Sequence variants of a minibinder against a YlxR domain protein

The target was a YlxR domain-containing protein from Desulfitobacteriaceae.

Target sequence: MKTKKIPMRMCLGCQEMKPKKELLRIVKVQDDVLEFDETSKKNGRGAYLCKDQACLEKAVKQRKFQKILGLDPSEEVLGKLGKQCDLP

Starting binder sequence: GNHPPSEYVVYDPGVVEDIEMILAIGVDNTGDSAKYRRRYKRAAKRIEAIHKNDPKLMDRVVDLINALIAKKASAKEIFLAIIDLLEAN

A model of the two together, with the target as the first chain:
């Protein structure tokens, strides 16, 4: 068995399963706070998003954060996610 | 096209959260979340319970998800397949 397990997560935007290491993680830290989890070390329920502006915009337009995590991210969190989508 | 060699969803602590996310995205993608809301909530609660109490059924859920990912099933199809499996067991 050459390849065993690559953790896969579903992107909130495109809804395709992707390797976890290729995705951005957004964590619901408490009942009313979403944070961008740069290190994947934050405790809490997480959602994932491709490093892709189209996926971020789709998730925002379709209100996936509200529908799936129960609240919308702050403008600061959206800004941090957007900057990550522009990085190589 | 080429796909990643692995189709596993999750192996370790987070498998519950990962499956719950798949269910939440899938039920939303039905276009009629209200129709499926009771079944969705029941399934999400069942995943937590079988993670603790029925690892064989949890393995079947994971295997089902991986098989559907390999077939490029939609989020809706994966959701429906999971709830059908759970309701049958």
């Amino acid at each position: 068995m050459k390849t065993k397990k690559i953790p896969m997560r579903m992107c909130l935007g495109c809804q395709e399963m992707k390797p976890k290491k290729e995705l951005l993680r957004i964590v619901k830290v408490q009942d009313d706070v979403l944070e961008f989890d740069e290190t994947s070390k934050k405790n809490g329920r997480g959602a994932y998003l491709c490093k892709d502006q189209a996926c971020l915009e789709k998730a925002v337009k379709q209100r996936k954060f509200q529908k799936i995590l129960g609240l919308d991210p702050s403008e600061e969190v959206l800004g941090k996610l957007g900057k990550q989508c522009d990085l190589p | 096209g080429n796909h990643p060699p692995s189709e596993y969803v999750v192996y370790d602590p987070g498998v519950v959260e990962d499956i719950e996310m798949i269910l939440a995205i899938g039920v939303d993608n039905t276009g009629d979340s209200a129709k499926y809301r009771r079944r969705y909530k029941r399934a999400a609660k069942r995943i937590e319970a079988i993670h603790k109490n029925d690892p064989k059924l949890m393995d079947r859920v994971v295997d089902l998800i991986n098989a559907l990912i390999a077939k490029k099933a939609s989020a809706k199809e994966i959701f429906l397949a999971i709830i059908d499996l759970l309701e049958a067991n």

Every structure and binding effect described here was predicted by computation rather than measured.

The first mutant changed binder Asp28 to Leu and Ile83 to Val. Asp28, in helix 1, had formed a salt bridge with target Lys64, while Ile83, in helix 4, had no lasting contact with the target. With these replacements, the binder was predicted to hold the target more firmly. Leu28 packed against target Lys67 and Ile68, and Val83 stayed out of the interface. The new nonpolar contact may have outweighed the loss of both the salt bridge and a hydrogen bond from binder Asn29 to target Lys64, although neither replacement was tested alone. This mutant became the parent sequence, the base for further changes.

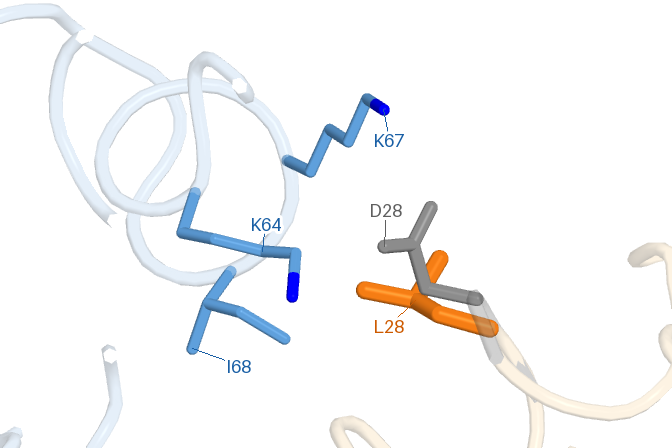
Binder Asp28 to Leu, with the old side chain in gray, the new one in orange, and target Lys64, Lys67 and Ile68 in blue. In every panel, a dashed line is a polar contact in that particular model; the description keeps to bonds found in a majority of the models.

Next, binder Pro13, a loop residue with no consistent target contact, was changed to Asp. For this mutant, the predicted affinity held roughly steady. Asp13 found no partner either, which probably explained why a new charge mattered so little. The parent sequence kept Pro13.

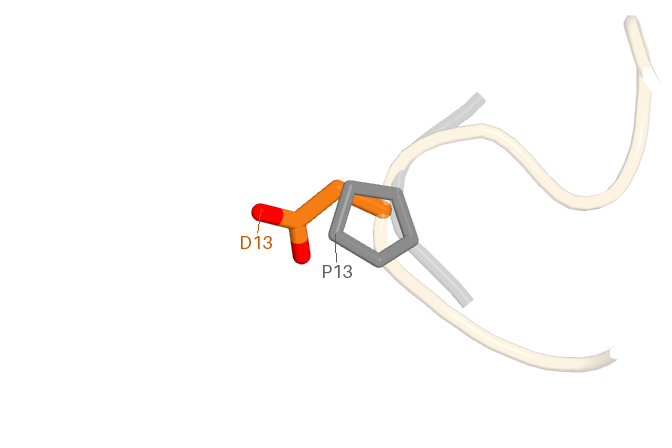
Binder Pro13 to Asp, with no target residue near enough to be drawn.

Binder Ile25 to Asp altered a helix 1 residue that had nestled among target Met10, Leu12, Gln15 and Ile68. In this mutant, the modelled interaction was strongly disfavoured. No reliable bound arrangement emerged, so new contacts could not be assigned. A carboxylate is costly to remove from water, and this largely nonpolar patch probably offered little in return. Ile25 stayed.

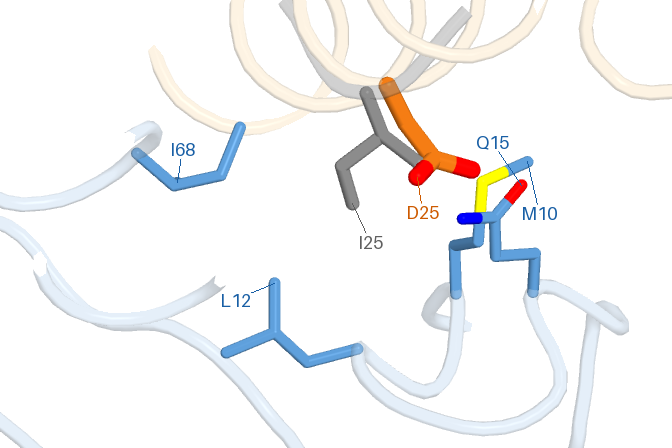
Binder Ile25 to Asp, overlaid on the parent pose beside target Met10, Leu12, Gln15 and Ile68.

Another mutant combined Met21 to Leu with Ala24 to Tyr, both in the binder's helix 1. Met21 had rested against target Arg45 and Ile68, which Ala24 only grazed. In the computational screen, the pair was predicted to weaken binding greatly, and the binder could not be placed with confidence. The branched leucine may have fitted less well than flexible methionine, or the tyrosine ring may have lacked room. Neither replacement was kept.

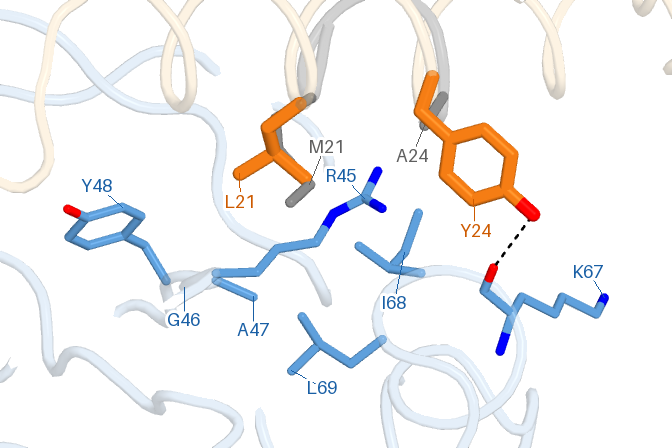
Binder Met21 to Leu and Ala24 to Tyr, near target residues including Arg45, Ala47, Tyr48 and Ile68.

Binder Ile25 to Met was then paired with Ile69 to Lys. Ile25 had occupied the patch around target Met10 and Leu12, and Ile69, in helix 3, had lain against target Met8 and Met17. With both changes, the binder was expected to hold the target far less firmly, and its position was uncertain. A different shape at position 25, a charge beside the target methionines, or both could have been responsible. The parent sequence was unchanged.

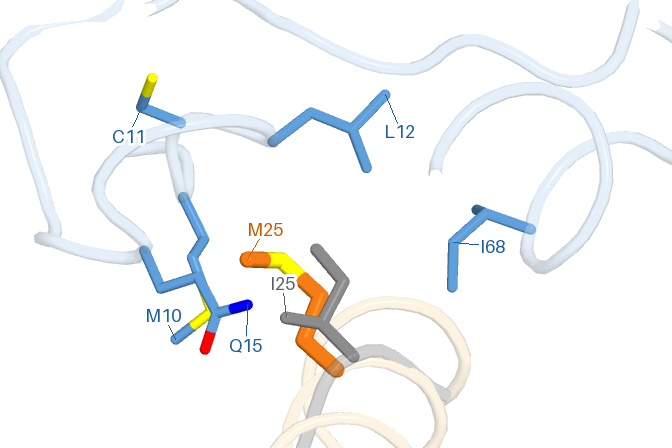
Binder Ile25 to Met, superimposed on the parent pose with target Met10, Cys11, Leu12, Gln15 and Ile68.

Binder Tyr8 to Phe removed the hydroxyl from a loop residue that leaned on target Met8. For this mutant, the computed affinity declined. Phe8 still touched the same methionine, so the contacts did not explain the difference. Tyr8 was retained.

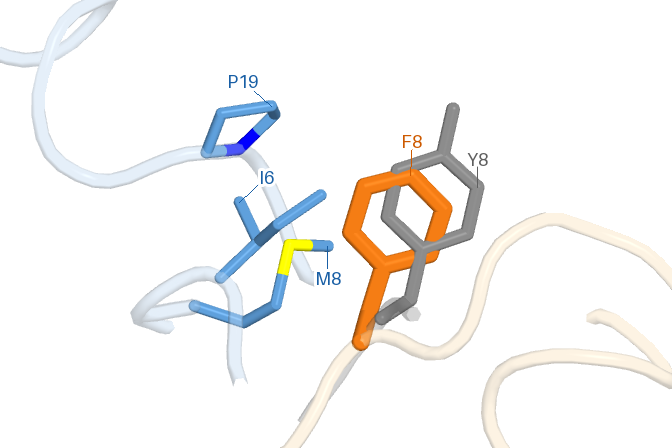
Binder Tyr8 to Phe, with target Ile6, Met8 and Pro19.

The next mutant carried binder Glu7 to Leu and Ile25 to Val. Glu7, in a loop, had touched target Ile6, while Ile25 had met target Met10, Leu12, Gln15 and Ile68. With these replacements, the predicted interaction was heavily disfavoured, and no trustworthy complex was obtained. Valine is one carbon smaller than isoleucine and may have left the patch underfilled, but the change at position 7 could also have contributed. Both were set aside.

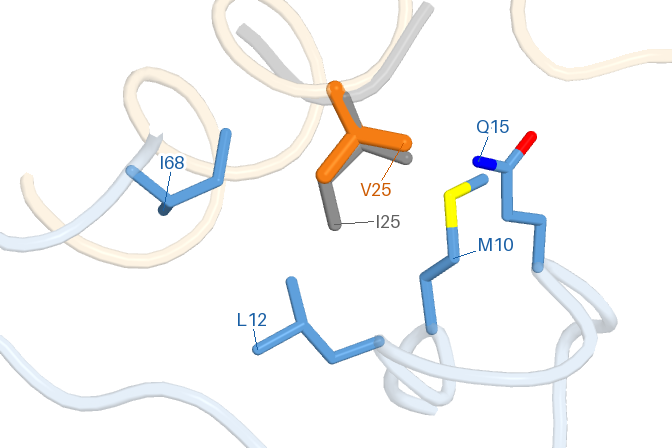
Binder Ile25 to Val, with target Met10, Leu12, Gln15 and Ile68.

Binder Glu7 to Thr came together with Ala24 to Asp. In the parent sequence, Glu7 contacted target Ile6, and Ala24 brushed target Arg45 and Ile68. In the screen, this combination was predicted to weaken binding sharply, leaving no dependable pose to inspect. A carboxylate near target Ile68 might have been costly despite the nearby arginine. However, both mutants that lost Glu7 also altered helix 1, so the causes could not be separated. The parent sequence stood.

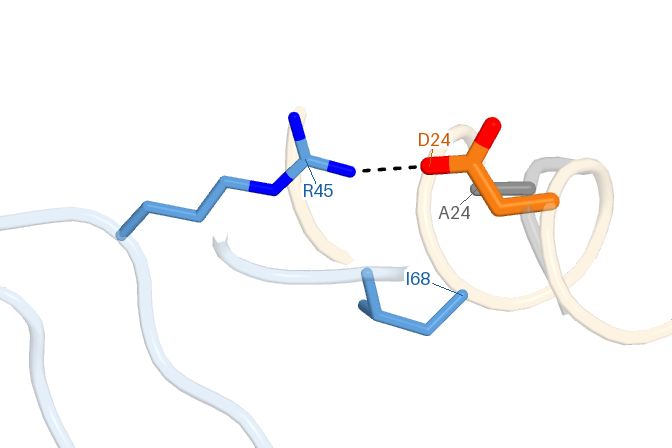
Binder Ala24 to Asp, with target Arg45 and Ile68.

Binder Val10 to Met and Ala75 to Val were tried together. Val10, in a loop, had made only glancing contact with target Met8, and Ala75, in helix 4, had sat against target Met10. With this pair, the modelled binder held the target less firmly. Its new methionine made no persistent contact, Val75 reached target Gln15 as well as Met10, and the binder shifted on the target. Extra bulk at position 75 may have displaced it, though that replacement was not isolated. Neither was carried forward.

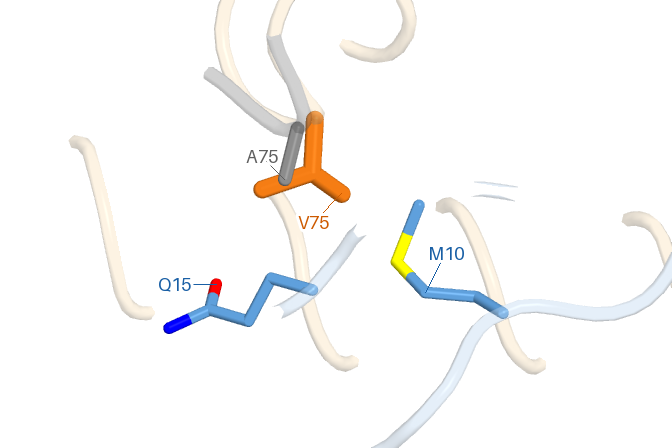
Binder Ala75 to Val, with target Met10 and Gln15.

Binder Val10 to Ile changed only that loop residue, which had lightly touched target Met8. For this mutant, the predicted affinity improved. Ile10 itself had no stable target contact in this model, but binder Ile19 now met target Ile6, and binder Asp59 met target Lys4. The effect may have been indirect, through a small adjustment in how the binder received the target's N-terminal loop. Ile10 entered the parent sequence.

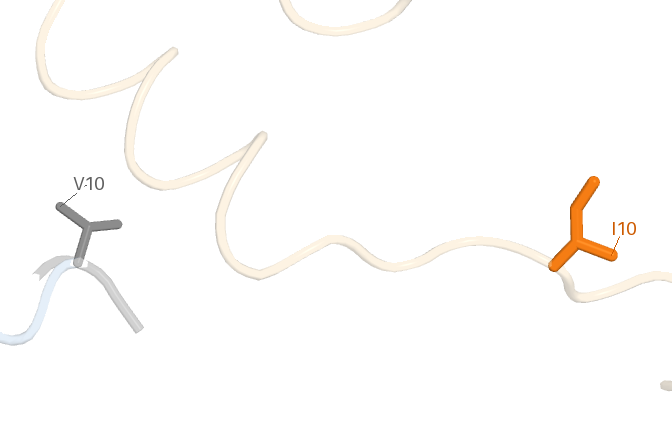
Binder Val10 to Ile, with the earlier binder overlaid on the new pose and no target residue close enough to show.

Binder Asp18 to Ala shortened a helix 1 residue that had lain against target Arg9 and formed a salt bridge with it. In this mutant, the computed interaction was favoured. Ala18 packed against target Ile6 and Arg9. Nearby, the backbone of binder Gly14 gained a hydrogen bond to Arg9, while binder Glu17 gained a salt bridge with that arginine and a hydrogen bond to target Tyr48. The small, neutral side chain apparently let the arginine take other partners, suggesting that a salt bridge has to be weighed against the contacts it excludes. Ala18 joined the parent sequence.

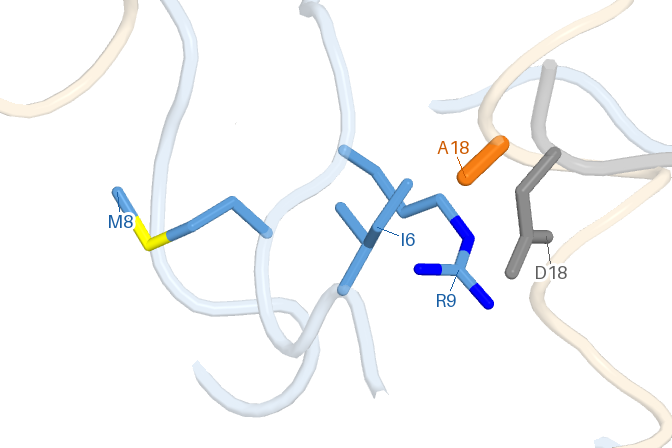
Binder Asp18 to Ala, with target Ile6, Met8 and Arg9.

Binder Met21, which now lay against target Arg45, Ala47 and Ile68, was changed to Asp. In the screen, this replacement was predicted to weaken binding. Asp21 only skimmed target Gly46 and Tyr48, although binder Ile22 gained a contact with target Met10. The short, charged side chain probably could not cover the surface that methionine had reached. Met21 was kept.

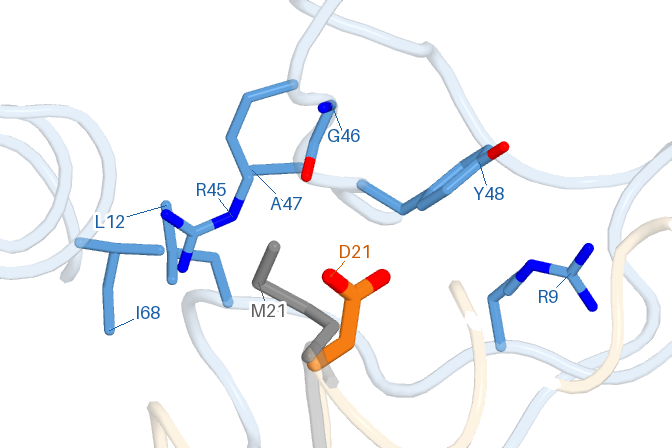
Binder Met21 to Asp, near target residues including Arg45, Gly46, Ala47, Tyr48 and Ile68.

A further mutant changed binder Gly14 to Trp and Ala18 to Asp, both in helix 1. The Gly14 backbone had hydrogen bonded to target Arg9, and Ala18 had touched target Ile6 and Arg9. With these replacements, the binder was predicted to hold the target much less firmly. Asp18 regained its salt bridge with Arg9, but Trp14 scarcely reached target Met8 and the pose moved. Binder Val15 lost target Ile6, and binder Glu17 lost its salt bridges to target Arg9 and Arg25. Asp18 had already compared poorly with alanine and may have competed with Glu17, while the bulky tryptophan could have added to the disruption. Neither was adopted.

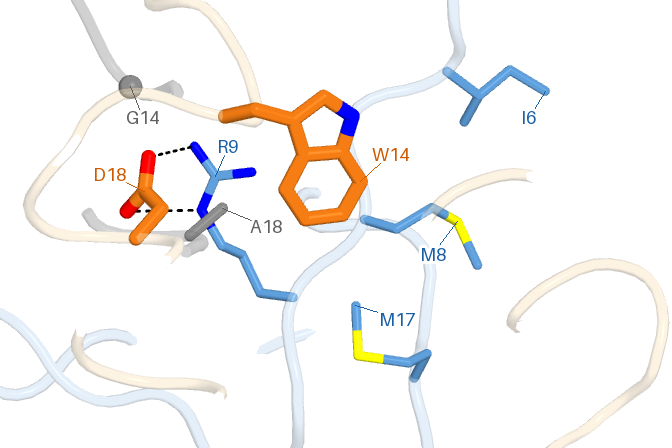
Binder Gly14 to Trp and Ala18 to Asp, with target Ile6, Met8, Arg9 and Met17.

Binder Glu17 to Asp kept the charge on a shorter side chain. From helix 1, Glu17 had formed salt bridges with target Arg9 and Arg25, packed against target Gly46 and Tyr48, and hydrogen bonded to Tyr48 and the Gly46 backbone. For this mutant, the modelled affinity fell. Asp17 made only marginal contact with target Arg25, Arg45 and Gly46, suggesting that the charge needed glutamate's reach to be useful. The parent sequence kept Glu17.

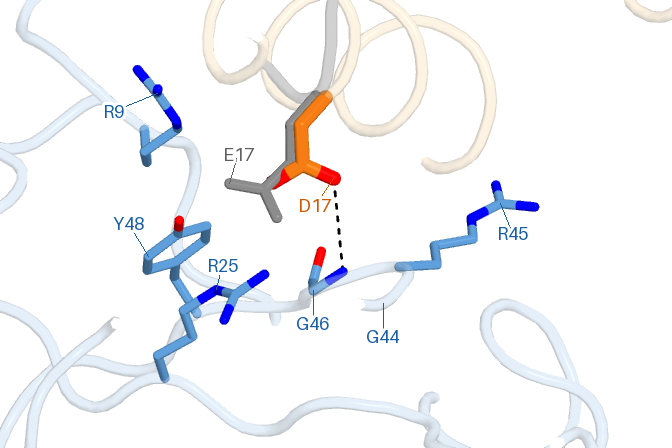
Binder Glu17 to Asp, with target Arg9, Arg25, Gly44, Arg45, Gly46 and Tyr48.

Binder Glu17 to Leu put a nonpolar side chain where glutamate had engaged target Arg9, Arg25, Gly46 and Tyr48. In this mutant, the predicted interaction was disfavoured. Leu17 had no sustained target contact. Binder Gly14 also lost its hydrogen bond to target Arg9, and binder Ala18 and Ala24 parted from target Ile6 and Ile68, respectively. The glutamate's polar network therefore seemed to help seat the surrounding helix. The replacement was dropped.

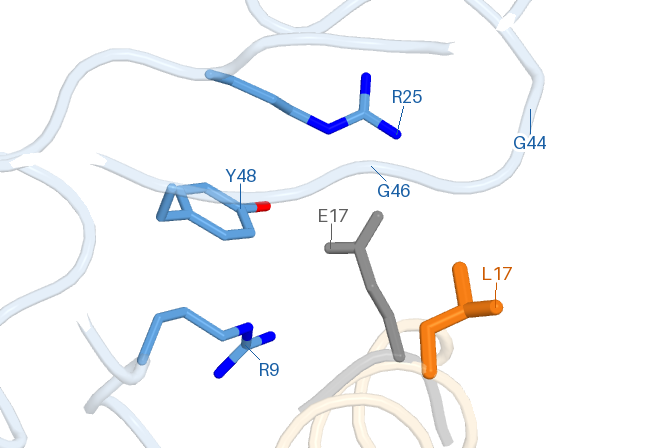
Binder Glu17 to Leu, with target Arg9, Arg25, Gly44, Gly46 and Tyr48.

Binder Glu17 to Arg was combined with Ala75 to Arg. Glu17 had bridged target Arg9 and Arg25, and Ala75 had rested on target Met10. In the screen, the pair was predicted to weaken binding severely, and no convincing bound structure resulted. Repulsion from the target's arginines at position 17 and crowding at position 75 were both plausible causes. The parent sequence remained as it was.

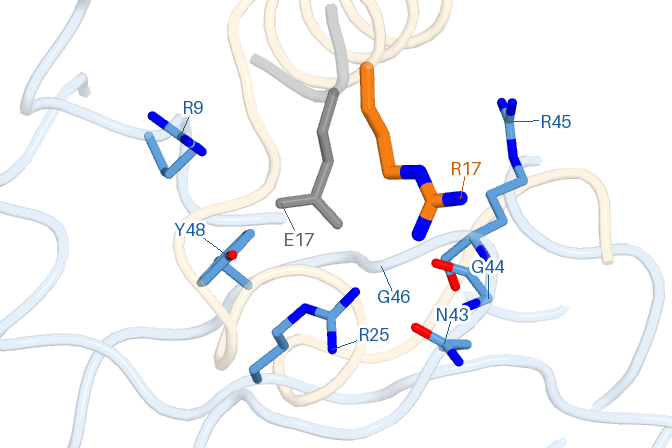
Binder Glu17 to Arg, overlaid on the parent pose near target residues including Arg9, Arg25, Arg45 and Tyr48.

The best design overall carried Val10 to Ile, Asp18 to Ala, Asp28 to Leu and Ile83 to Val. It was predicted to bind far better than the starting binder, and its interface was modelled with confidence.

Final binder sequence: GNHPPSEYVIYDPGVVEAIEMILAIGVLNTGDSAKYRRRYKRAAKRIEAIHKNDPKLMDRVVDLINALIAKKASAKEIFLAIVDLLEAN

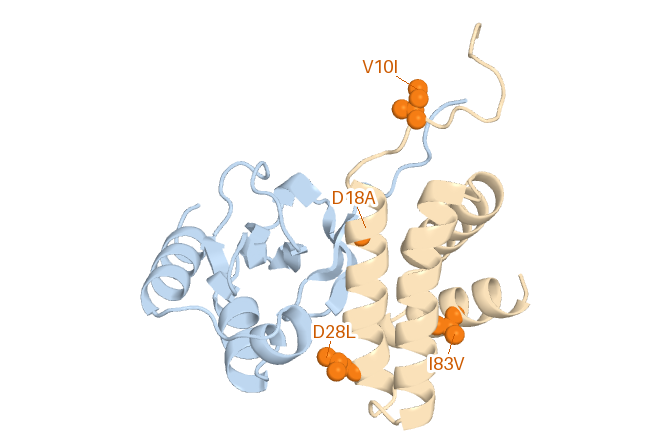
The whole final complex, with the target in pale blue, the binder in pale orange and the side chains that differ from the start as orange spheres.

Against this target, the predictions favoured an interface carried mainly by the binder's helix 1. Its polar anchor was Glu17, with the charge and length to engage target Arg9, Arg25, Gly46 and Tyr48, supported by small, neutral Gly14 and Ala18. Farther along, they favoured nonpolar side chains: Met21 against target Arg45, Ala47 and Ile68, Ile25 against target Met10, Leu12 and Gln15, and, on the evidence of paired replacements only, a small Ala24 and a larger Leu28 beside target Ile68.

Outside that helix, the preferred binder kept Ile69 and Ala75 against the target's methionines, Tyr8 in its own loop, and Ile10, which in the final model made a backbone hydrogen bond to target Thr3. The predictions argued against aspartate at binder positions 18, 21 and 25, and against shortening Glu17 or removing its negative charge. More tentatively, they also disfavoured losing Glu7, reshaping Ile25, adding bulk at positions 14, 24 or 75, and placing charge at positions 24, 69 or 75.